A phenylalanine on a helix of the target sits at the heart of this binding site, with aliphatic and acidic side chains nearby. The target is AlpA, a putative DNA-binding transcriptional regulator from Promicromonosporaceae, and the binder is a 119-residue nanobody.

Target sequence: MTVQSIGAQPGRTVPVLLTPEEVADMLRIPVRSLYVQRSAGRPTPPGVKIGRHLRYRLTDVEAWLDEQFGSAA

Starting nanobody: EVQLVESGGGLVQPGGSLRLSCAASGFTVSNDIMSWVRQAPGKGLEWVSYIMGGPDYTNYADSVKGRFTISRDNSKNTLYLQMNSLRAEDTASYYCARFDVLGIAFDVWGQGTLVTVSS

The two are predicted to dock like this:
Amino acid sequence: MTVQSIGAQPGRTVPVLLTPEEVADMLRIPVRSLYVQRSAGRPTPPGVKIGRHLRYRLTDVEAWLDEQFGSAA
Amino acid sequence: EVQLVESGGGLVQPGGSLRLSCAASGFTVSNDIMSWVRQAPGKGLEWVSYIMGGPDYTNYADSVKGRFTISRDNSKNTLYLQMNSLRAEDTASYYCARFDVLGIAFDVWGQGTLVTVSS
Repeated sequence: MTVQSIGAQPGRTVPVLLTPEEVADMLRIPVRSLYVQRSAGRPTPPGVKIGRHLRYRLTDVEAWLDEQFGSAA
Repeated sequence: EVQLVESGGGLVQPGGSLRLSCAASGFTVSNDIMSWVRQAPGKGLEWVSYIMGGPDYTNYADSVKGRFTISRDNSKNTLYLQMNSLRAEDTASYYCARFDVLGIAFDVWGQGTLVTVSS
């Protein structure tokens, strides 16, 4: 991990990684609710593990929310 | 008590613009995910756009991306939809709605405002 070649290039979109706290704030719910829903197997944005840390791609959160809107409408 | 009231609809020619407003009372729009949903005559509901709380994250249906802009003015507790480059396909009743993430449902609706795009 001594070479960084992505994310600094001009004019490119870099995927945003979010913490569970940041996702909960975007969704306007308490982060505890996000954890409870996830542990209960209920619909939540999909997360990825990076080492021991749970992270979310912004695009995955947006896609998940789009799906929920489509389902509710 | 909790209420959403839309305004700004009307008749407009193709290529024209309209700005819809949604005045909220009984809650603070910046504390919730707010959305615009439309229903074309004889069709089902189609979500159009949403704006998340906190920093203003916005997203749009592919059919309106690049033409419509959702925004809010927190000092007026009001949600907006700027619609540019309107097409006949955009003819619909436009509803402002609050999205309940935990219930996965729109739990507060306005009464709608009709937009007609026609020559």

The structures and binding effects described here may be plausible, but all are computed and none is measured. Numbering runs sequentially along each chain and follows no antibody scheme. Every swap is made in the nanobody, and each variant is built from and compared with the best so far, called the working design.

## Variant 1

Q: What does G103A do in CDR3?

A: It gives a better predicted binder and is kept. Neither glycine nor alanine makes lasting contact with the target, and nanobody L45 loses its contact with target A73, so the contacts do not explain the gain. Alanine may steady the loop by limiting its flexibility.

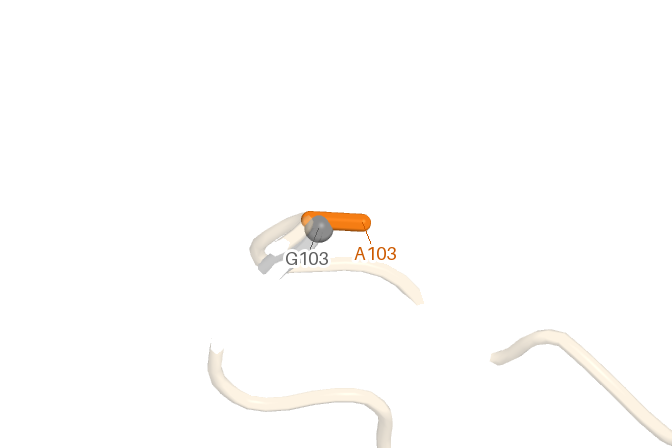
G103A, with the old side chain gray and the new one orange; target residues, blue in the close-ups, are too distant to appear here. These views use one predicted model apiece and draw its polar contacts as dashes; the text counts only contacts that most of the models share.

## Variant 2

Q: How do N31Y in CDR1 and M52E in CDR2 fare together?

A: The variant is a far poorer predicted binder, with no reliable placement on the target. N31 only grazes target R28, whereas M52 rests on target M26 and L65. Burying a charge against those hydrophobic residues is probably costly, though the tyrosine may share the blame.

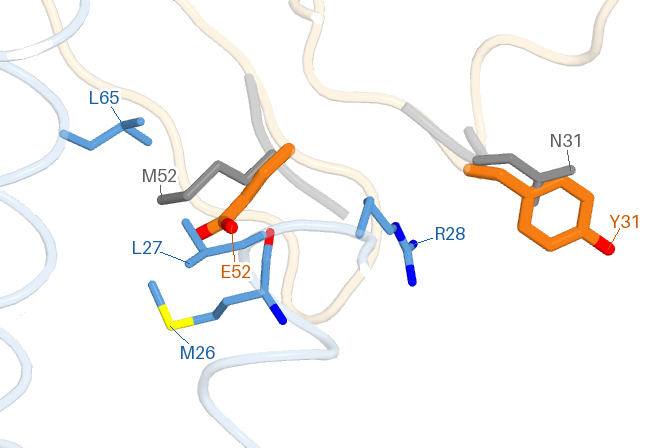
M52E and N31Y, laid onto the earlier design's pose, with target M26, L27, R28 and L65.

## Variant 3

Q: What happens when N31S is paired with I104M in CDR3?

A: A poorer predicted binder results, and its pose is uncertain. Serine shortens a side chain that just reaches target R28, while flexible methionine replaces a branched residue lying against target Q68. Either could be responsible.

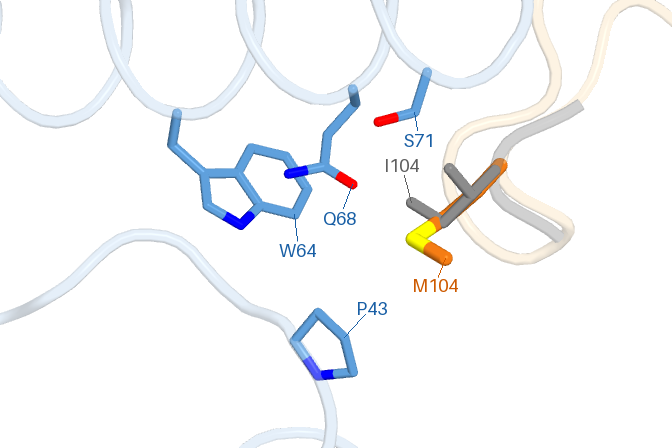
I104M with target P43, W64, Q68 and S71.

## Variant 4

Q: And N31S with G53R in CDR2?

A: This is a poorer predicted binder too, without a trustworthy pose. G53 lies at the edge of target M26 and R28, so arginine could crowd the spot and repel R28. However, N31S is common to this variant and the previous one and may contribute to both losses.

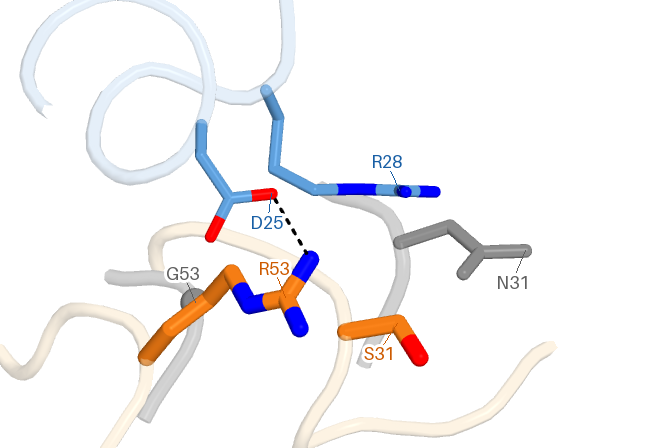
G53R and N31S with target D25 and R28.

## Variant 5

Q: What comes of exchanging two CDR2 aromatics, Y50F and Y57W?

A: The pair makes a poorer predicted binder whose position is unresolved. Y50 contacts target L65, D66 and F69 and hydrogen-bonds to D66, which the phenylalanine side chain cannot do. Tryptophan adds bulk where Y57 meets target M26 and L58. The two effects cannot be separated.

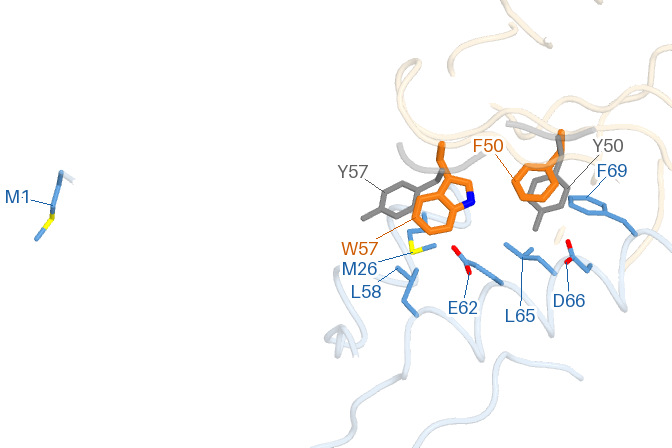
Y57W and Y50F with target M1, M26, L58, E62, L65, D66 and F69.

## Variant 6

Q: What does M52L do on its own?

A: It yields a better predicted binder and joins the working design. Leucine touches the same target residues as methionine, M26 and L65. Being branched and less flexible, it may fill this hydrophobic spot with less loss of freedom.

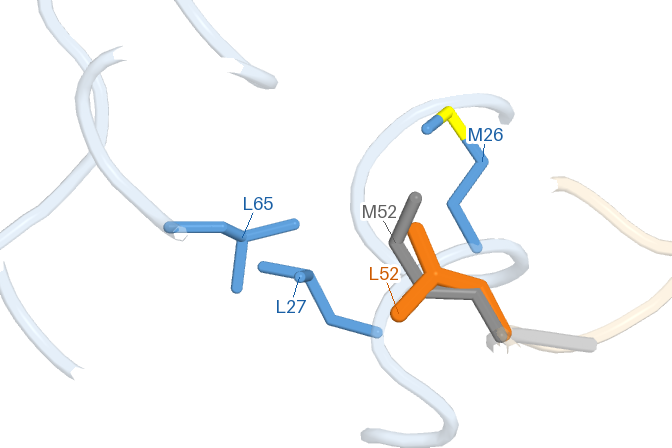
M52L with target M26, L27 and L65.

## Variant 7

Q: How does I104T fare in CDR3?

A: Threonine makes a poorer predicted binder, although it still leans on target Q68. It keeps isoleucine's branching but is smaller and more polar, which suggests that nonpolar surface matters here even beside a glutamine.

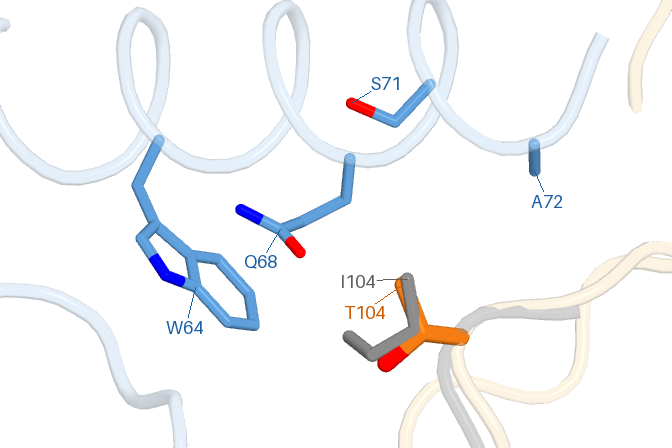
I104T with target W64, Q68, S71 and A72.

## Variant 8

Q: What follows from L102I and F106V, both in CDR3?

A: The result is a far poorer predicted binder that cannot be placed with confidence. L102 lies against target I29, S33 and Q37, and F106 covers target F69, A72 and A73. Valine lacks the ring's reach and isoleucine moves the branch toward the backbone, so either may spoil the fit.

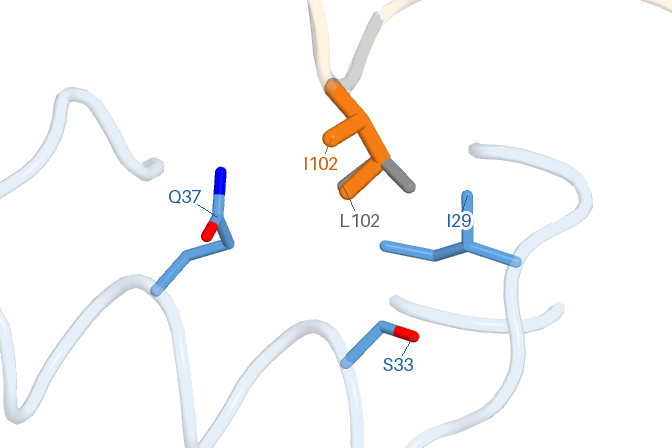
L102I with target I29, S33 and Q37.

## Variant 9

Q: What is the effect of Y50I in CDR2?

A: This single swap gives a far poorer predicted binder, with no dependable pose. Isoleucine offers neither the ring that meets target L65 and F69 nor the hydroxyl that bonds to target D66. Hydrophobicity alone seems insufficient.

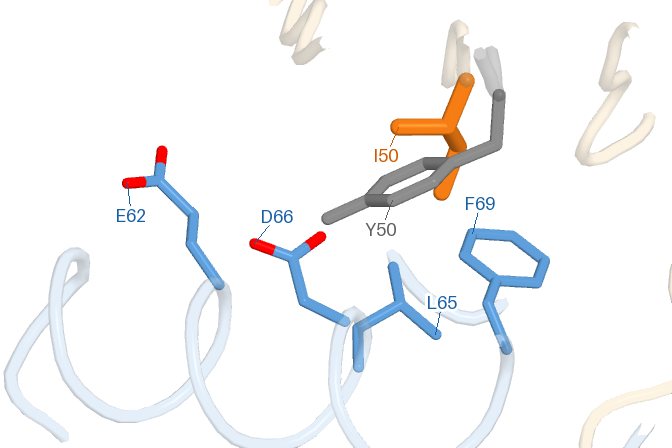
Y50I with target E62, L65, D66 and F69.

## Variant 10

Q: What about I33V in CDR1 with P55Y in CDR2?

A: Together they make a better predicted binder, and both are carried forward. V33 keeps contact with target F69 but gives up target L27. Where proline had no consistent partner, Y55 spreads across target R12, T13, V14, P15 and M26.

Nanobody G53 gains a backbone hydrogen bond to target R28, nanobody G54 bonds backbone to backbone with target M26, and nanobody Y57 reaches target V14. The wider CDR2 footprint is a plausible cause, though neither swap is tested alone.

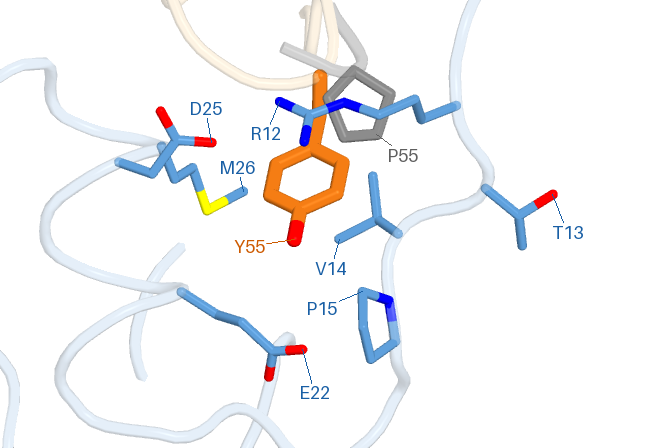
P55Y, with the old binder laid onto the new pose, beside target R12, T13, V14, P15, E22, D25 and M26.

## Variant 11

Q: What does F99Q do in CDR3?

A: It produces a far poorer predicted binder, and the pose becomes unreliable. F99 nestles against target Q68, F69 and A72. A flexible, polar amide is probably a weak substitute for a flat ring beside the target's phenylalanine.

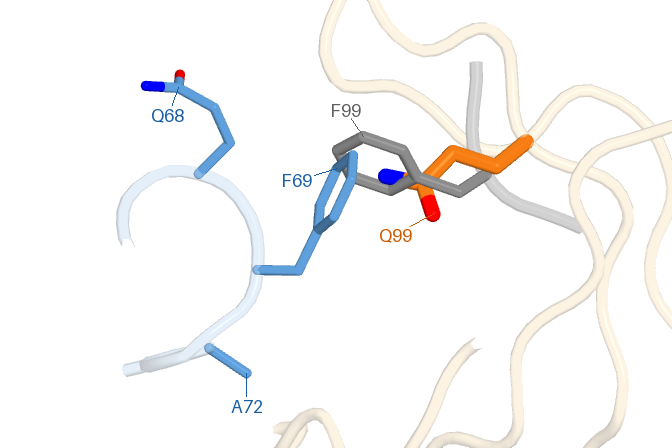
F99Q with target Q68, F69 and A72.

## Variant 12

Q: How does the nearby swap V101A turn out?

A: With alanine the nanobody is a far poorer predicted binder and finds no convincing placement. V101 presses against target W64. Removing its methyl groups probably leaves a gap beside that large ring.

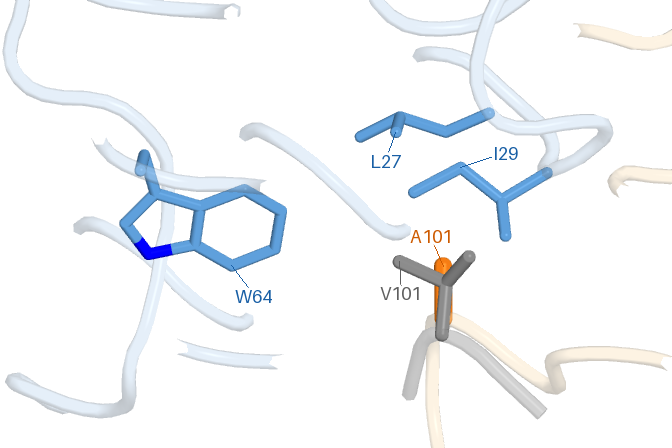
V101A with target L27, I29 and W64.

## Variant 13

Q: What do G53P in CDR2 and A105S in CDR3 bring?

A: They give a better predicted binder and enter the working design. G53 offered target R28 a backbone hydrogen bond, whereas proline lays its ring against target L27 and R28. Nanobody L52 also reaches L27, while nanobody S30 loses a backbone bond to R28. Position 105 only brushes target A72 before and after. Proline may add packing and stiffen the loop, but serine's share is unknown.

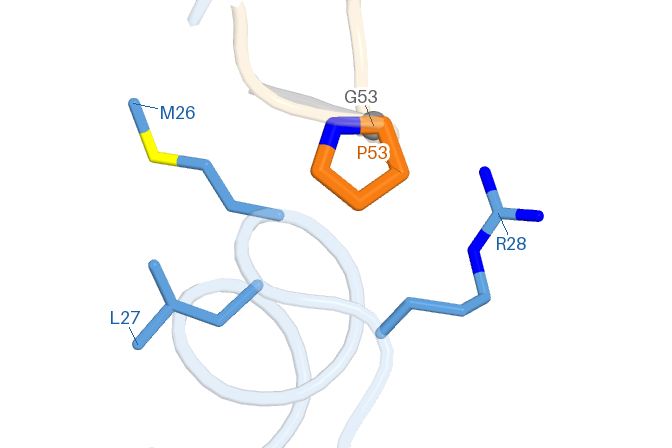
G53P with target M26, L27 and R28.

## Variant 14

Q: How do Y50W and Y57H fare in CDR2?

A: This combination is a poorer predicted binder. W50 retains the tyrosine's contacts with target L65 and F69 and its hydrogen bond to target D66, and adds target E62. H57 keeps target V14 and the hydrogen bond to E62 but loses target M26 and L58.

Elsewhere, nanobody I104 gains target P43, while nanobody N59 and F99 lose target E62 and A72, respectively. Lost packing may outweigh the gains, but neither swap can be singled out.

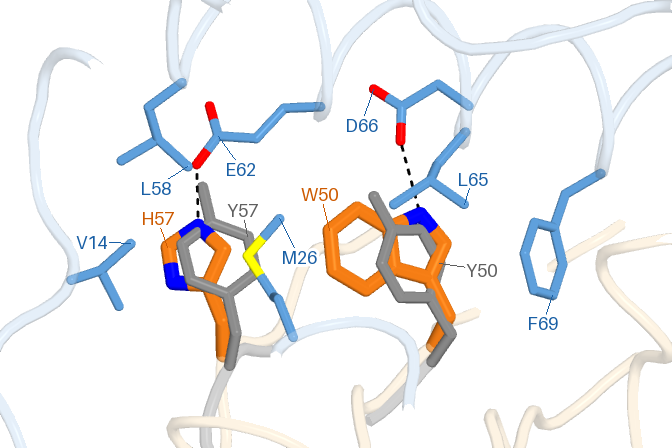
Y57H and Y50W with target V14, M26, L58, E62, L65, D66 and F69.

## Variant 15

Q: What if L52M and F99M put methionine into both CDR2 and CDR3?

A: A far poorer predicted binder emerges, its pose in doubt. L52M undoes an earlier gain at a position now touching target M26, L27 and L65. F99M removes the ring beside target Q68, F69 and A72, as F99Q did. Both plausibly contribute.

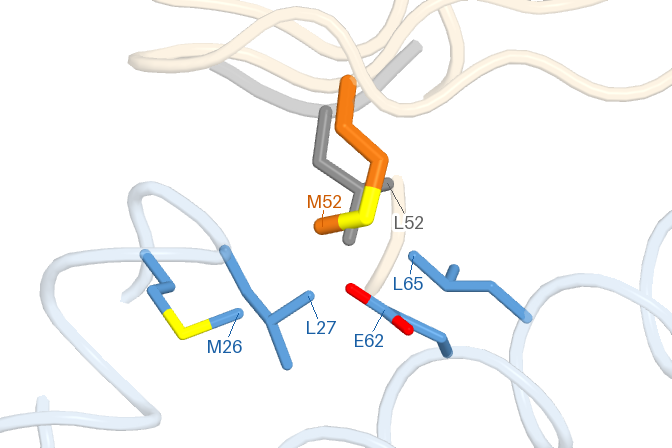
L52M with target M26, L27, E62 and L65.

## Variant 16

Q: What does L52F do at that same CDR2 position?

A: Phenylalanine makes a far poorer predicted binder with no settled pose. The space among target M26, L27 and L65 accommodates leucine but is probably too tight, or the wrong shape, for a rigid ring.

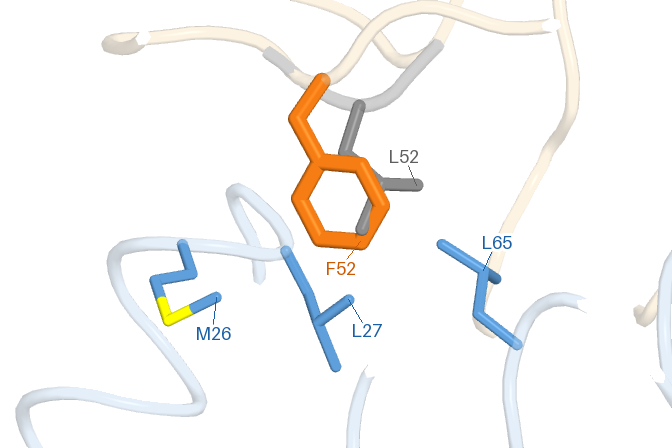
L52F with target M26, L27 and L65.

## Variant 17

Q: What happens when S35L in CDR1 accompanies Y57H?

A: The variant is a better predicted binder and becomes the working design. Like serine, L35 touches target F69, but it offers more nonpolar surface. H57 keeps target L58 and the hydrogen bond to target E62 while losing target V14 and M26.

The hydrogen bonding to target D66 passes from nanobody Y50 and N59 to framework W47, and N59 also leaves target E62. Since Y57H appeared in a poorer variant earlier, leucine is a tempting explanation, but it is not isolated.

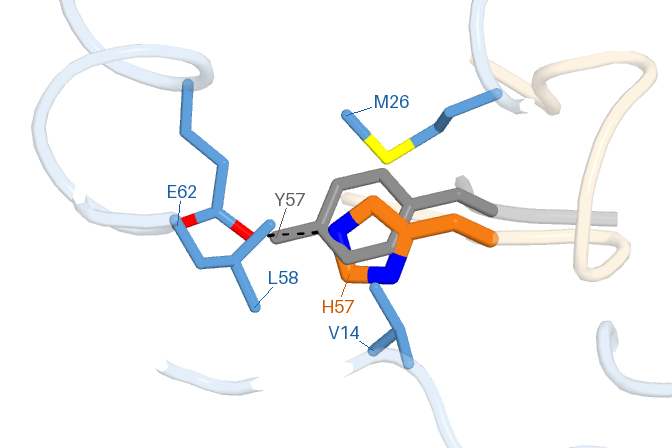
Y57H with target V14, M26, L58 and E62.

## Variant 18

Q: How does S30G in CDR1 fare with Y50W?

A: It is a roughly equal predicted binder, so the working design stays. Position 30 skims target R28 either way. W50 keeps target L65 and F69, adds target E62 and hydrogen-bonds to target D66, while nanobody W47 loses its bond to D66. Nanobody H57 and I104 gain packing against target E62 and P43, respectively, but nanobody V101 loses target W64. These changes may cancel out.

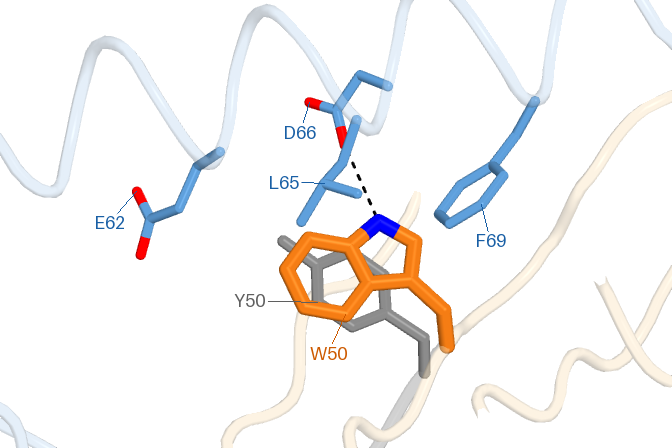
Y50W with target E62, L65, D66 and F69.

## What this target wants

The best design overall is variant 17, carrying I33V, S35L, M52L, G53P, P55Y, Y57H, G103A and A105S. It is a far better predicted binder than the start, with a confidently modelled interface.

Final nanobody: EVQLVESGGGLVQPGGSLRLSCAASGFTVSNDVMLWVRQAPGKGLEWVSYILPGYDHTNYADSVKGRFTISRDNSKNTLYLQMNSLRAEDTASYYCARFDVLAISFDVWGQGTLVTVSS

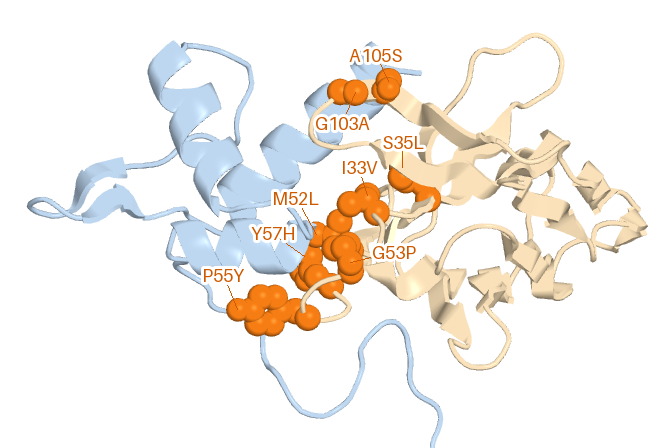
The whole final complex, with the target pale blue, the binder pale orange and side chains that differ from the start as orange spheres.

The predictions favor surrounding target F69 with hydrophobic side chains: nanobody V33, L35, W47, Y50, F99 and F106. Positions 50 and 99 appear to need aromatic rings, with tryptophan tolerated at 50 in one pairing. Nanobody V101 and I104 supply branched nonpolar bulk against target W64, and L102 covers target I29.

In CDR2, the predictions favor leucine at 52 against target M26, L27 and L65. The best design also has proline at 53 beside target R28 and tyrosine at 55 along the target loop from R12 to P15, though each arrived with another swap. Hydrogen bonds link nanobody W47, H57 and N31 to target D66, E62 and R28, and the particular donor to D66 seems able to vary.

The clearest things to avoid are isoleucine at 50, phenylalanine at 52, glutamine at 99, alanine at 101 and threonine at 104. Charged residues at 52 or 53 and a small one at 106 also look unfavorable, on evidence from paired swaps only.